The target was the acyl-CoA thioester hydrolase YbgC from Planctomycetota.

Target sequence: MPADTLLHYSHEFRVAYHQTDGQRRVHHSNYLNFFEDARVEMLRAGGVRYKDVEDSGRLLVVTEMNVQYHAAAEFDDWLRLDVVVTEIRKVRLRHHYDVFRDQTLIASADSTIACVGADGRPKKLPAKFLDLAAHLDQA

Starting minibinder: MLRIRIRRLADRGFLRVRVRDGGREVLRVFFLFDPALDGYRAVAAYFRGRPVSLPPFLPIRARTDEEIEALAREIYEAARR

Modelled complex:
């Protein structure tokens, strides 16, 4: 079932030079960009373009992000980012993220995302996500 | 009495364990299959709806339903302390 890639995804990438500071370490703020890239690519792998969600009048807005930094990553590191969906509600998503270099946990995070319309008011997630909500909540 | 149920959320690789006490969900744990471990690792846990840290001394890997259930029980016991 293609729904698998809407619930979890592994995003692999190489750390770019511009993502590091003068000490060759990934600046902590860039992890938020990595998480966003992973969410976008998870949707794409599941057949959902983020652009199409927006064209339907829905904006996915991060309302909370909690990040723990366990080790440094450097320019040219090859990283694996595992993203999983842990909650789907009518207007809300939660994700968990783990970033690895090989077997070393670099960072972990949890996010809450709200689905809103152009007016900023809550709007229901696309039906594909809502169909998956029962999947997460079944006994 | 605790009831523990495993639900496979995706073909191979992602599952949720629910722990209920008296019909109420008291813990929800997500596991992801990690090829490097040839097994499942716990990735996120929610105790009574709130995210909680995973205990640092649990085995990293579970392969069988029995091992997955045992990890979930240990996470529950750690969270309730």

All structures and effects on binding described here were computed predictions, not measurements.

The first mutant combined R7F, A10F and F30Y, and predicted affinity fell sharply. Binder Arg7 had hydrogen-bonded to the target's Gln138 and His135 backbone, which a phenylalanine side chain cannot do. The mutant could not be placed reliably, however, so the cause remained open.

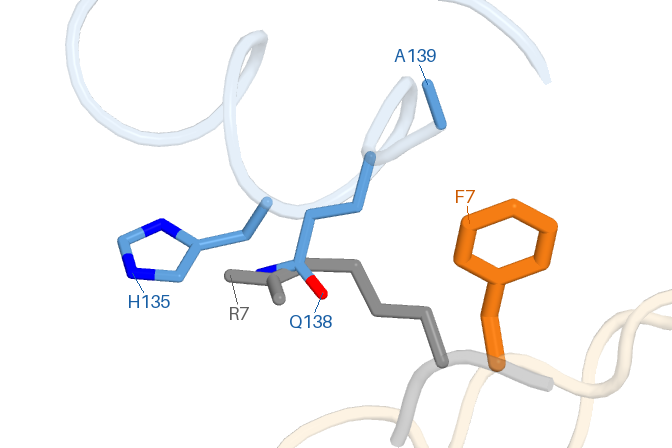
R7F, with the old side chain in gray, the new one in orange, and target His135, Gln138 and Ala139 in blue. Here and below, any dashes link polar atoms that lie close in one sampled model; a bond that most other predictions lack is treated as absent in the text.

With R7E, A10I and V43A, predicted binding was weaker than for the starting design. Binder Glu7 traded arginine's hydrogen bonds for contact with target Ala139, while Ile10 lay against target Leu7 and His135. The binder's Ala43 kept its backbone bond to target His96, but its Asp11 and Arg18 lost their hydrogen bonds, suggesting a wider loosening.

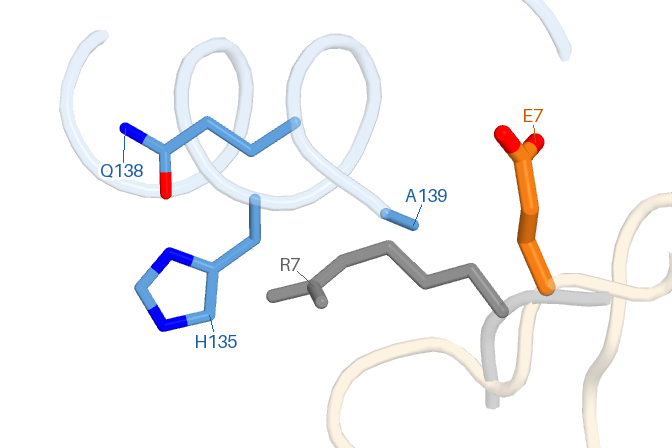
R7E beside target His135, Gln138 and Ala139.

R18E, D34G and R41N were predicted to destabilize the complex severely. No dependable arrangement emerged. Binder Asp34 had formed a salt bridge with target Arg80, and binder Arg41 with target Asp82 and Asp98, so neutralizing both probably spoiled a patch of complementary charges.

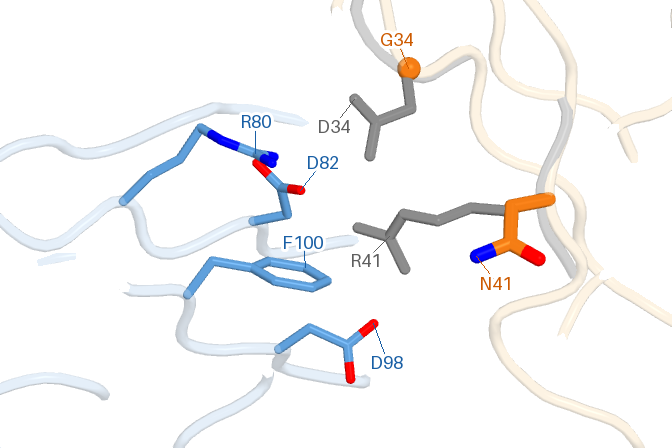
R41N and D34G, overlaid on the earlier pose, with target Arg80, Asp82, Asp98 and Phe100.

Next came F14L, A36R and V43S, and predicted affinity rose sharply. Binder Leu14 met target Leu7, His8 and Val84 as phenylalanine had, with less bulk. Binder Arg36 gained a salt bridge to target Glu12, though near the like-charged Arg80. Where valine had made a backbone bond to target His96, Ser43 hydrogen-bonded to target Asp98, a natural partner for a small hydroxyl. Any of these could have helped, and all were carried forward into the best design so far, the incumbent.

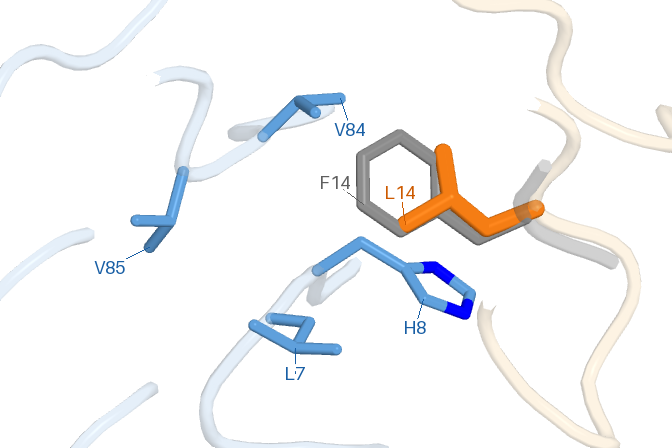
F14L among target Leu7, His8, Val84 and Val85.

For D34G, L37Q and A44M, predicted affinity was much lower than the incumbent's. Glycine gave up the salt bridge to target Arg80, a plausible cost. Binder Met44 reached beyond target His96 to Asp110, while binder Ser53 lost its bond to target Gln68. Binder position 37 remained peripheral.

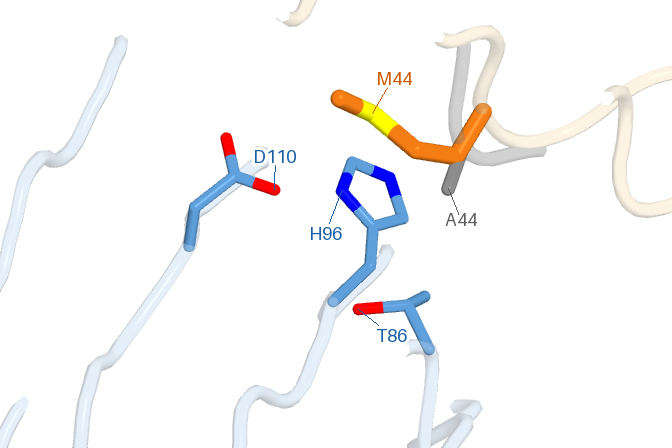
A44M near target Thr86, His96 and Asp110.

The mutant carrying R12S, L14F and S43F showed far weaker predicted binding. Its placement was uncertain. Binder Arg12 had only grazed the target and Phe14 had been accommodated at the start, so suspicion fell on the bulky ring replacing serine beside target Asp98.

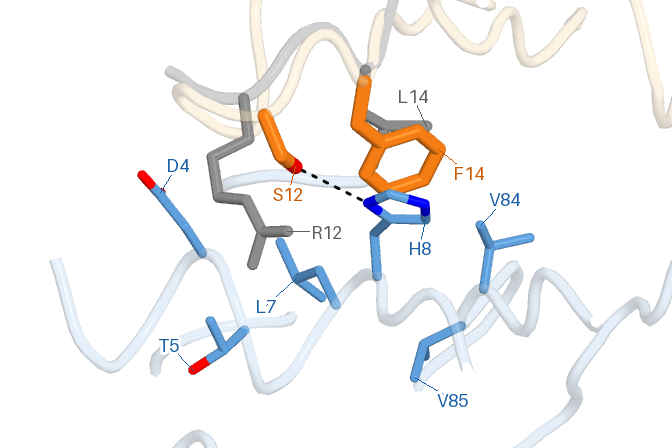
L14F and R12S with target Asp4, Leu7, His8 and Val84.

R7Y, R28Q and R36A left predicted affinity essentially unchanged, and the incumbent stayed. Binder Tyr7 rested on target Ala139 instead of bonding to Gln138, and the salt bridges to target Asp137 and Glu12 disappeared. These contacts seemed dispensable, although a new backbone bond from binder Leu9 to target His135 may have compensated.

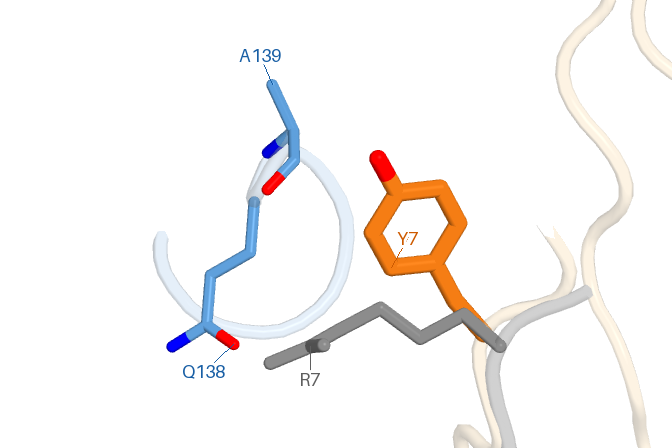
R7Y next to target Gln138 and Ala139.

After F30D, L32F and S43H, predicted affinity decreased steeply. The model offered no trustworthy binding mode. Binder Phe30 had covered target Val84, Thr86 and Leu136, a largely nonpolar surface where burying aspartate would probably be costly. The larger side chains at binder positions 32 and 43 may have added crowding.

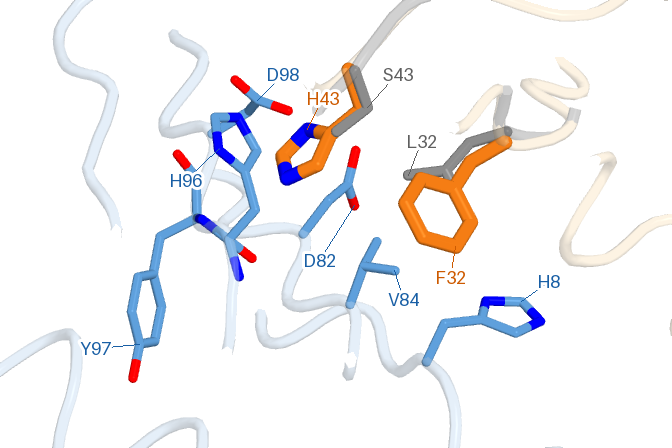
L32F and S43H, overlaid on the earlier pose, with target His8, Asp82, Val84, His96 and Asp98.

Combining R5H, R16Y and P51A made little difference to predicted affinity, and none was retained. Binder Arg16 had hydrogen-bonded to the backbone of the target's C-terminal tail, whereas Tyr16 leaned on target Leu136, perhaps exchanging polar contact for comparable packing. Binder Arg5 had been marginal, and Ala51 only brushed target Asp110, against which proline had rested.

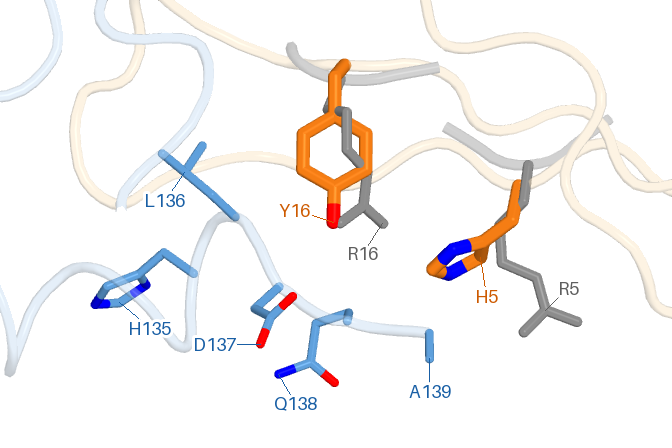
R16Y and R5H along target residues His135 to Ala139.

With R3E, A10I and R28K, predicted affinity increased, and this mutant became the incumbent. The contacts did not readily explain why. Binder position 3 made no lasting contact before or after, Ile10 touched target Asp4 as alanine had, and binder Lys28 gave up arginine's bonds to target Leu136 and Asp137. Isoleucine's larger surface may have helped, but it had also appeared in the unsuccessful second mutant.

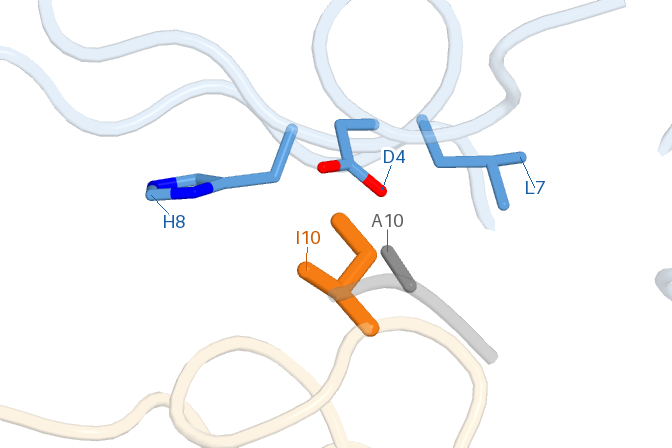
A10I beside target Asp4, Leu7 and His8.

I10L, R36A and S43A made predicted binding much weaker. Binder Leu10 still touched target Asp4, and Ala36 settled against target Gln103. Binder Ala43 bonded through its backbone to target His96 but lost the link to Asp98. Since R36A had been tolerated in another combination, the missing hydroxyl was a reasonable suspect.

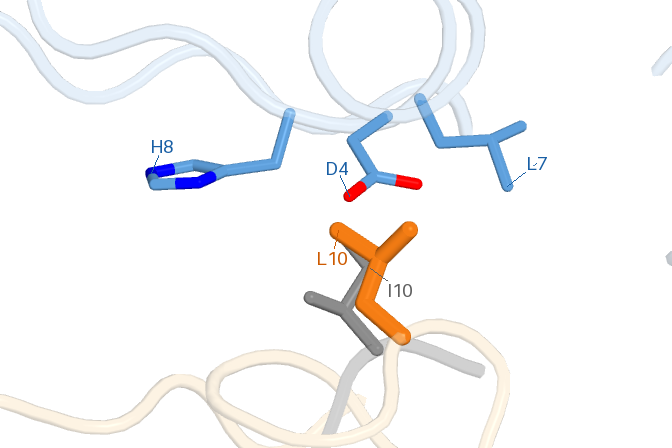
I10L with target Asp4, Leu7 and His8.

The replacements R36E, R41Y and S43N were predicted to destabilize the complex strongly. Binder Tyr41 kept contact with target Phe100 and hydrogen-bonded to Asp82, but could not reproduce arginine's salt bridges. Binder Asn43 still bonded to target Asp98, so that bond alone was apparently not enough.

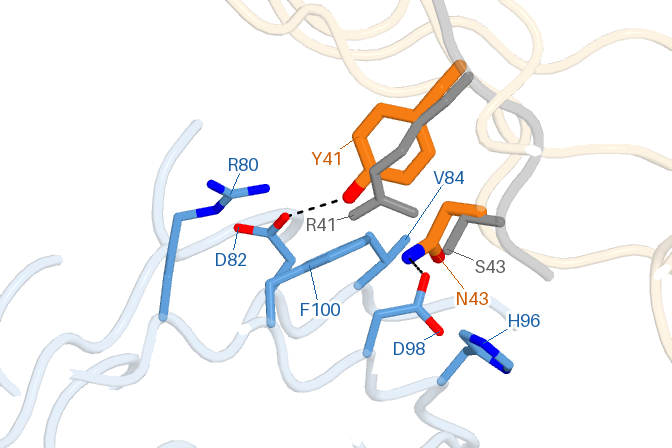
R41Y and S43N facing target Asp82, His96, Asp98 and Phe100.

When L9I, R41I and A44V were introduced, predicted affinity fell a long way. Binder Ile41 lost the salt bridges to target Asp82 and Asp98 and scarcely reached Phe100, again suggesting a need for a long cationic side chain. Binder Ile9 also sat more loosely against target Leu136, while Val44 maintained contact with target His96.

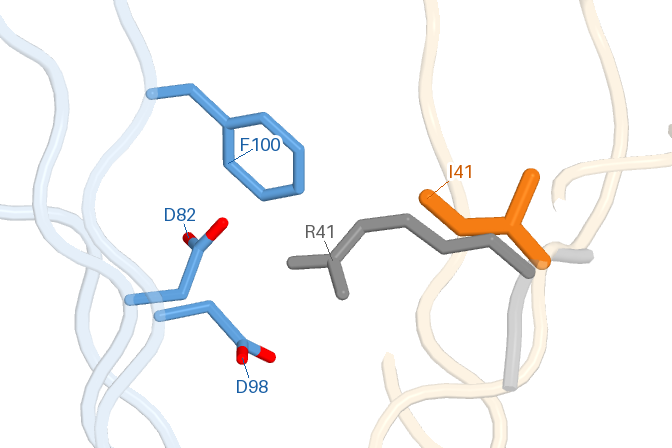
R41I near target Asp82, Asp98 and Phe100.

R16I, L32S and R41K gave far lower predicted affinity. Without a credible pose, the reasons were speculative. Lysine preserved the charge but lacked arginine's broad guanidinium group for spanning neighboring aspartates. The binder also lost the side chains that had bonded to the target's tail and covered its His8, Asp82 and Val84.

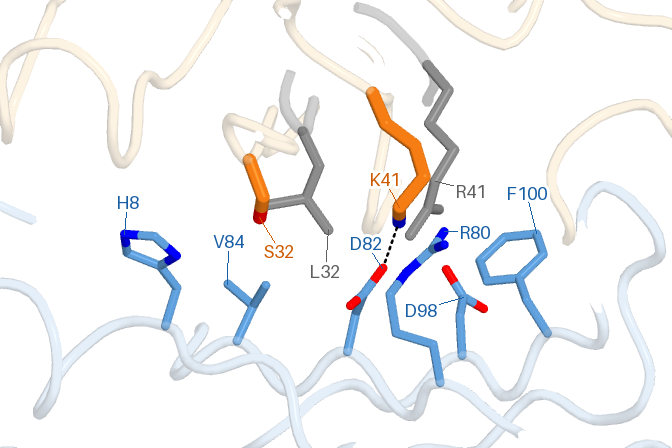
R41K and L32S with target His8, Asp82, Val84, Asp98 and Phe100.

In the mutant with R7N, F30L and Y46V, predicted affinity decreased greatly. Binder Leu30 retained target Thr86 but let go of Val84 and Leu136, and binder Val46 lost tyrosine's hydrogen bond and packing with that threonine. Binder Asn7 only skimmed the target's tail. The smaller side chains seemed to leave the interface underfilled.

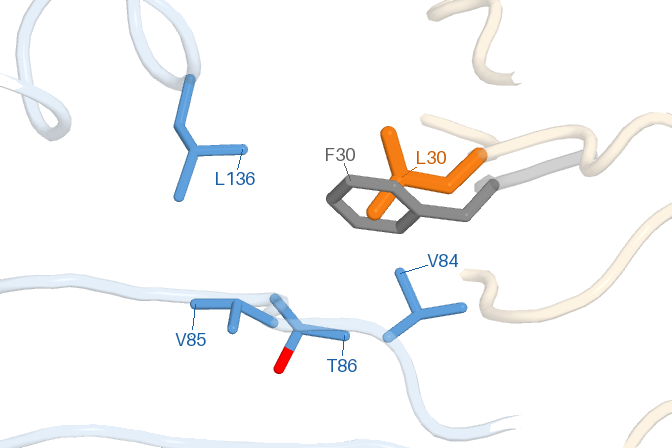
F30L among target Val84, Thr86 and Leu136.

Together, L9H, I10P and S43F weakened predicted binding severely. The complex could not be modelled with confidence. Proline may have distorted the binder's first strand, histidine brought polarity to a contact with target Leu136, and phenylalanine again removed the hydroxyl that had faced target Asp98.

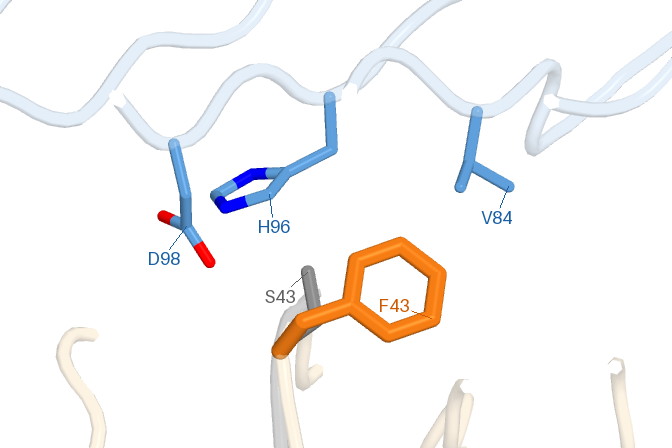
S43F beside target Val84, His96 and Asp98.

For R16A, S43D and P51E, predicted affinity was far lower. No reliable geometry was found, but charge repulsion was a likely contributor: in the incumbent's arrangement, binder Asp43 would face target Asp98, and binder Glu51 would face target Asp110. Alanine also removed the side chain bonding binder position 16 to the target's tail.

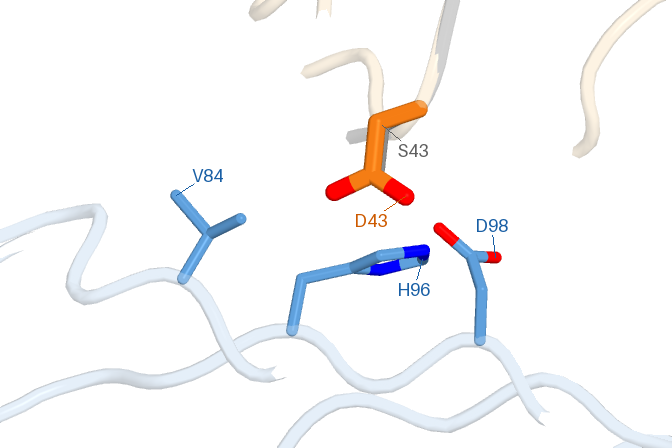
S43D, overlaid on the earlier pose, with target Val84, His96 and Asp98.

R7H, F30R and L37I brought a large fall in predicted affinity. The binder shifted, its Arg30 pairing with target Asp110 instead of covering the patch around Val84, while its His7 and Ile37 made no persistent contact. The new salt bridge apparently could not repay what was lost.

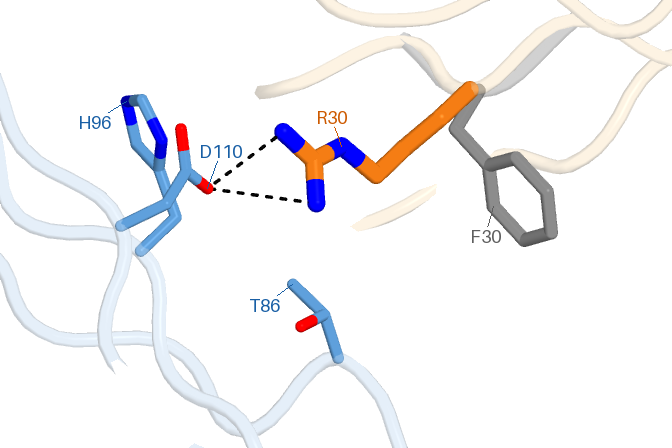
F30R with target Thr86, His96 and Asp110, the old binder overlaid on the new pose.

With L14F, D34E and R36H, predicted binding was much weaker. Binder Phe14 spread from target Val84 onto Leu7 and His8, but binder Phe30 lost its hold on that valine, possibly through competition between the rings. Binder Glu34 kept the bridge to target Arg80 yet approached the like-charged Asp82, and binder His36 met target Gln103. Crowding or repulsion could have outweighed the added contacts.

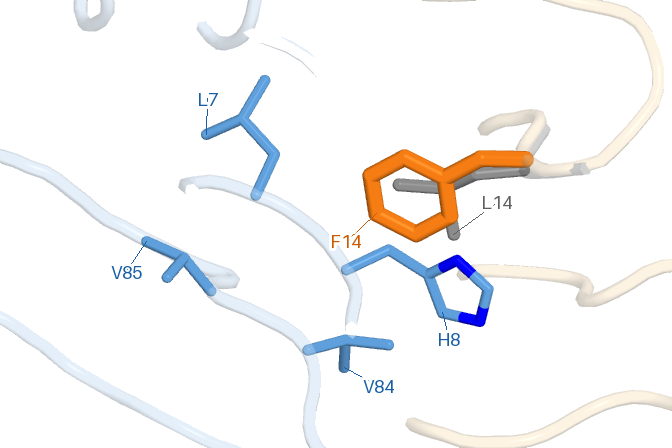
L14F among target Leu7, His8, Val84 and Val85.

The best design overall was the tenth mutant, carrying F14L, A36R and V43S together with R3E, A10I and R28K. Its predicted affinity was far higher than the starting design's, and its interface was modelled with confidence.

Final minibinder: MLEIRIRRLIDRGLLRVRVRDGGREVLKVFFLFDPRLDGYRASAAYFRGRPVSLPPFLPIRARTDEEIEALAREIYEAARR

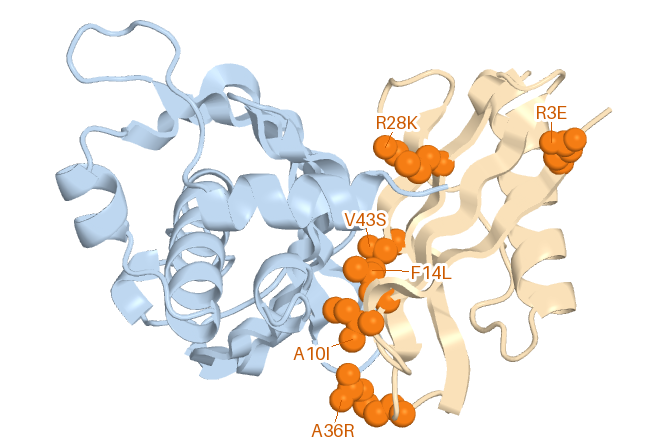
The final complex, with the target in pale blue, the binder in pale orange, and side chains that differ from the start as orange spheres.

Because replacements always came in groups, preferences at single positions remained inferences. The predictions favored a hydrophobic center on the binder's strands: Phe30 over target Val84, Thr86 and Leu136, supported by leucines at binder positions 9, 14 and 32 and by Tyr46 bonding to target Thr86. Beside it they favored matched polar partners, with binder Arg41 spanning target Asp82 and Asp98, binder Asp34 pairing with target Arg80, and the binder's small Ser43 bonding to target Asp98. Binder arginines 7, 16 and 18 held the target's tail, although tyrosine was tolerated at 7 or 16.

The predictions disfavored combinations that shrank or charged binder Phe30, replaced its Arg41 or Asp34, enlarged its Ala44, or put a ring or an acid at its position 43.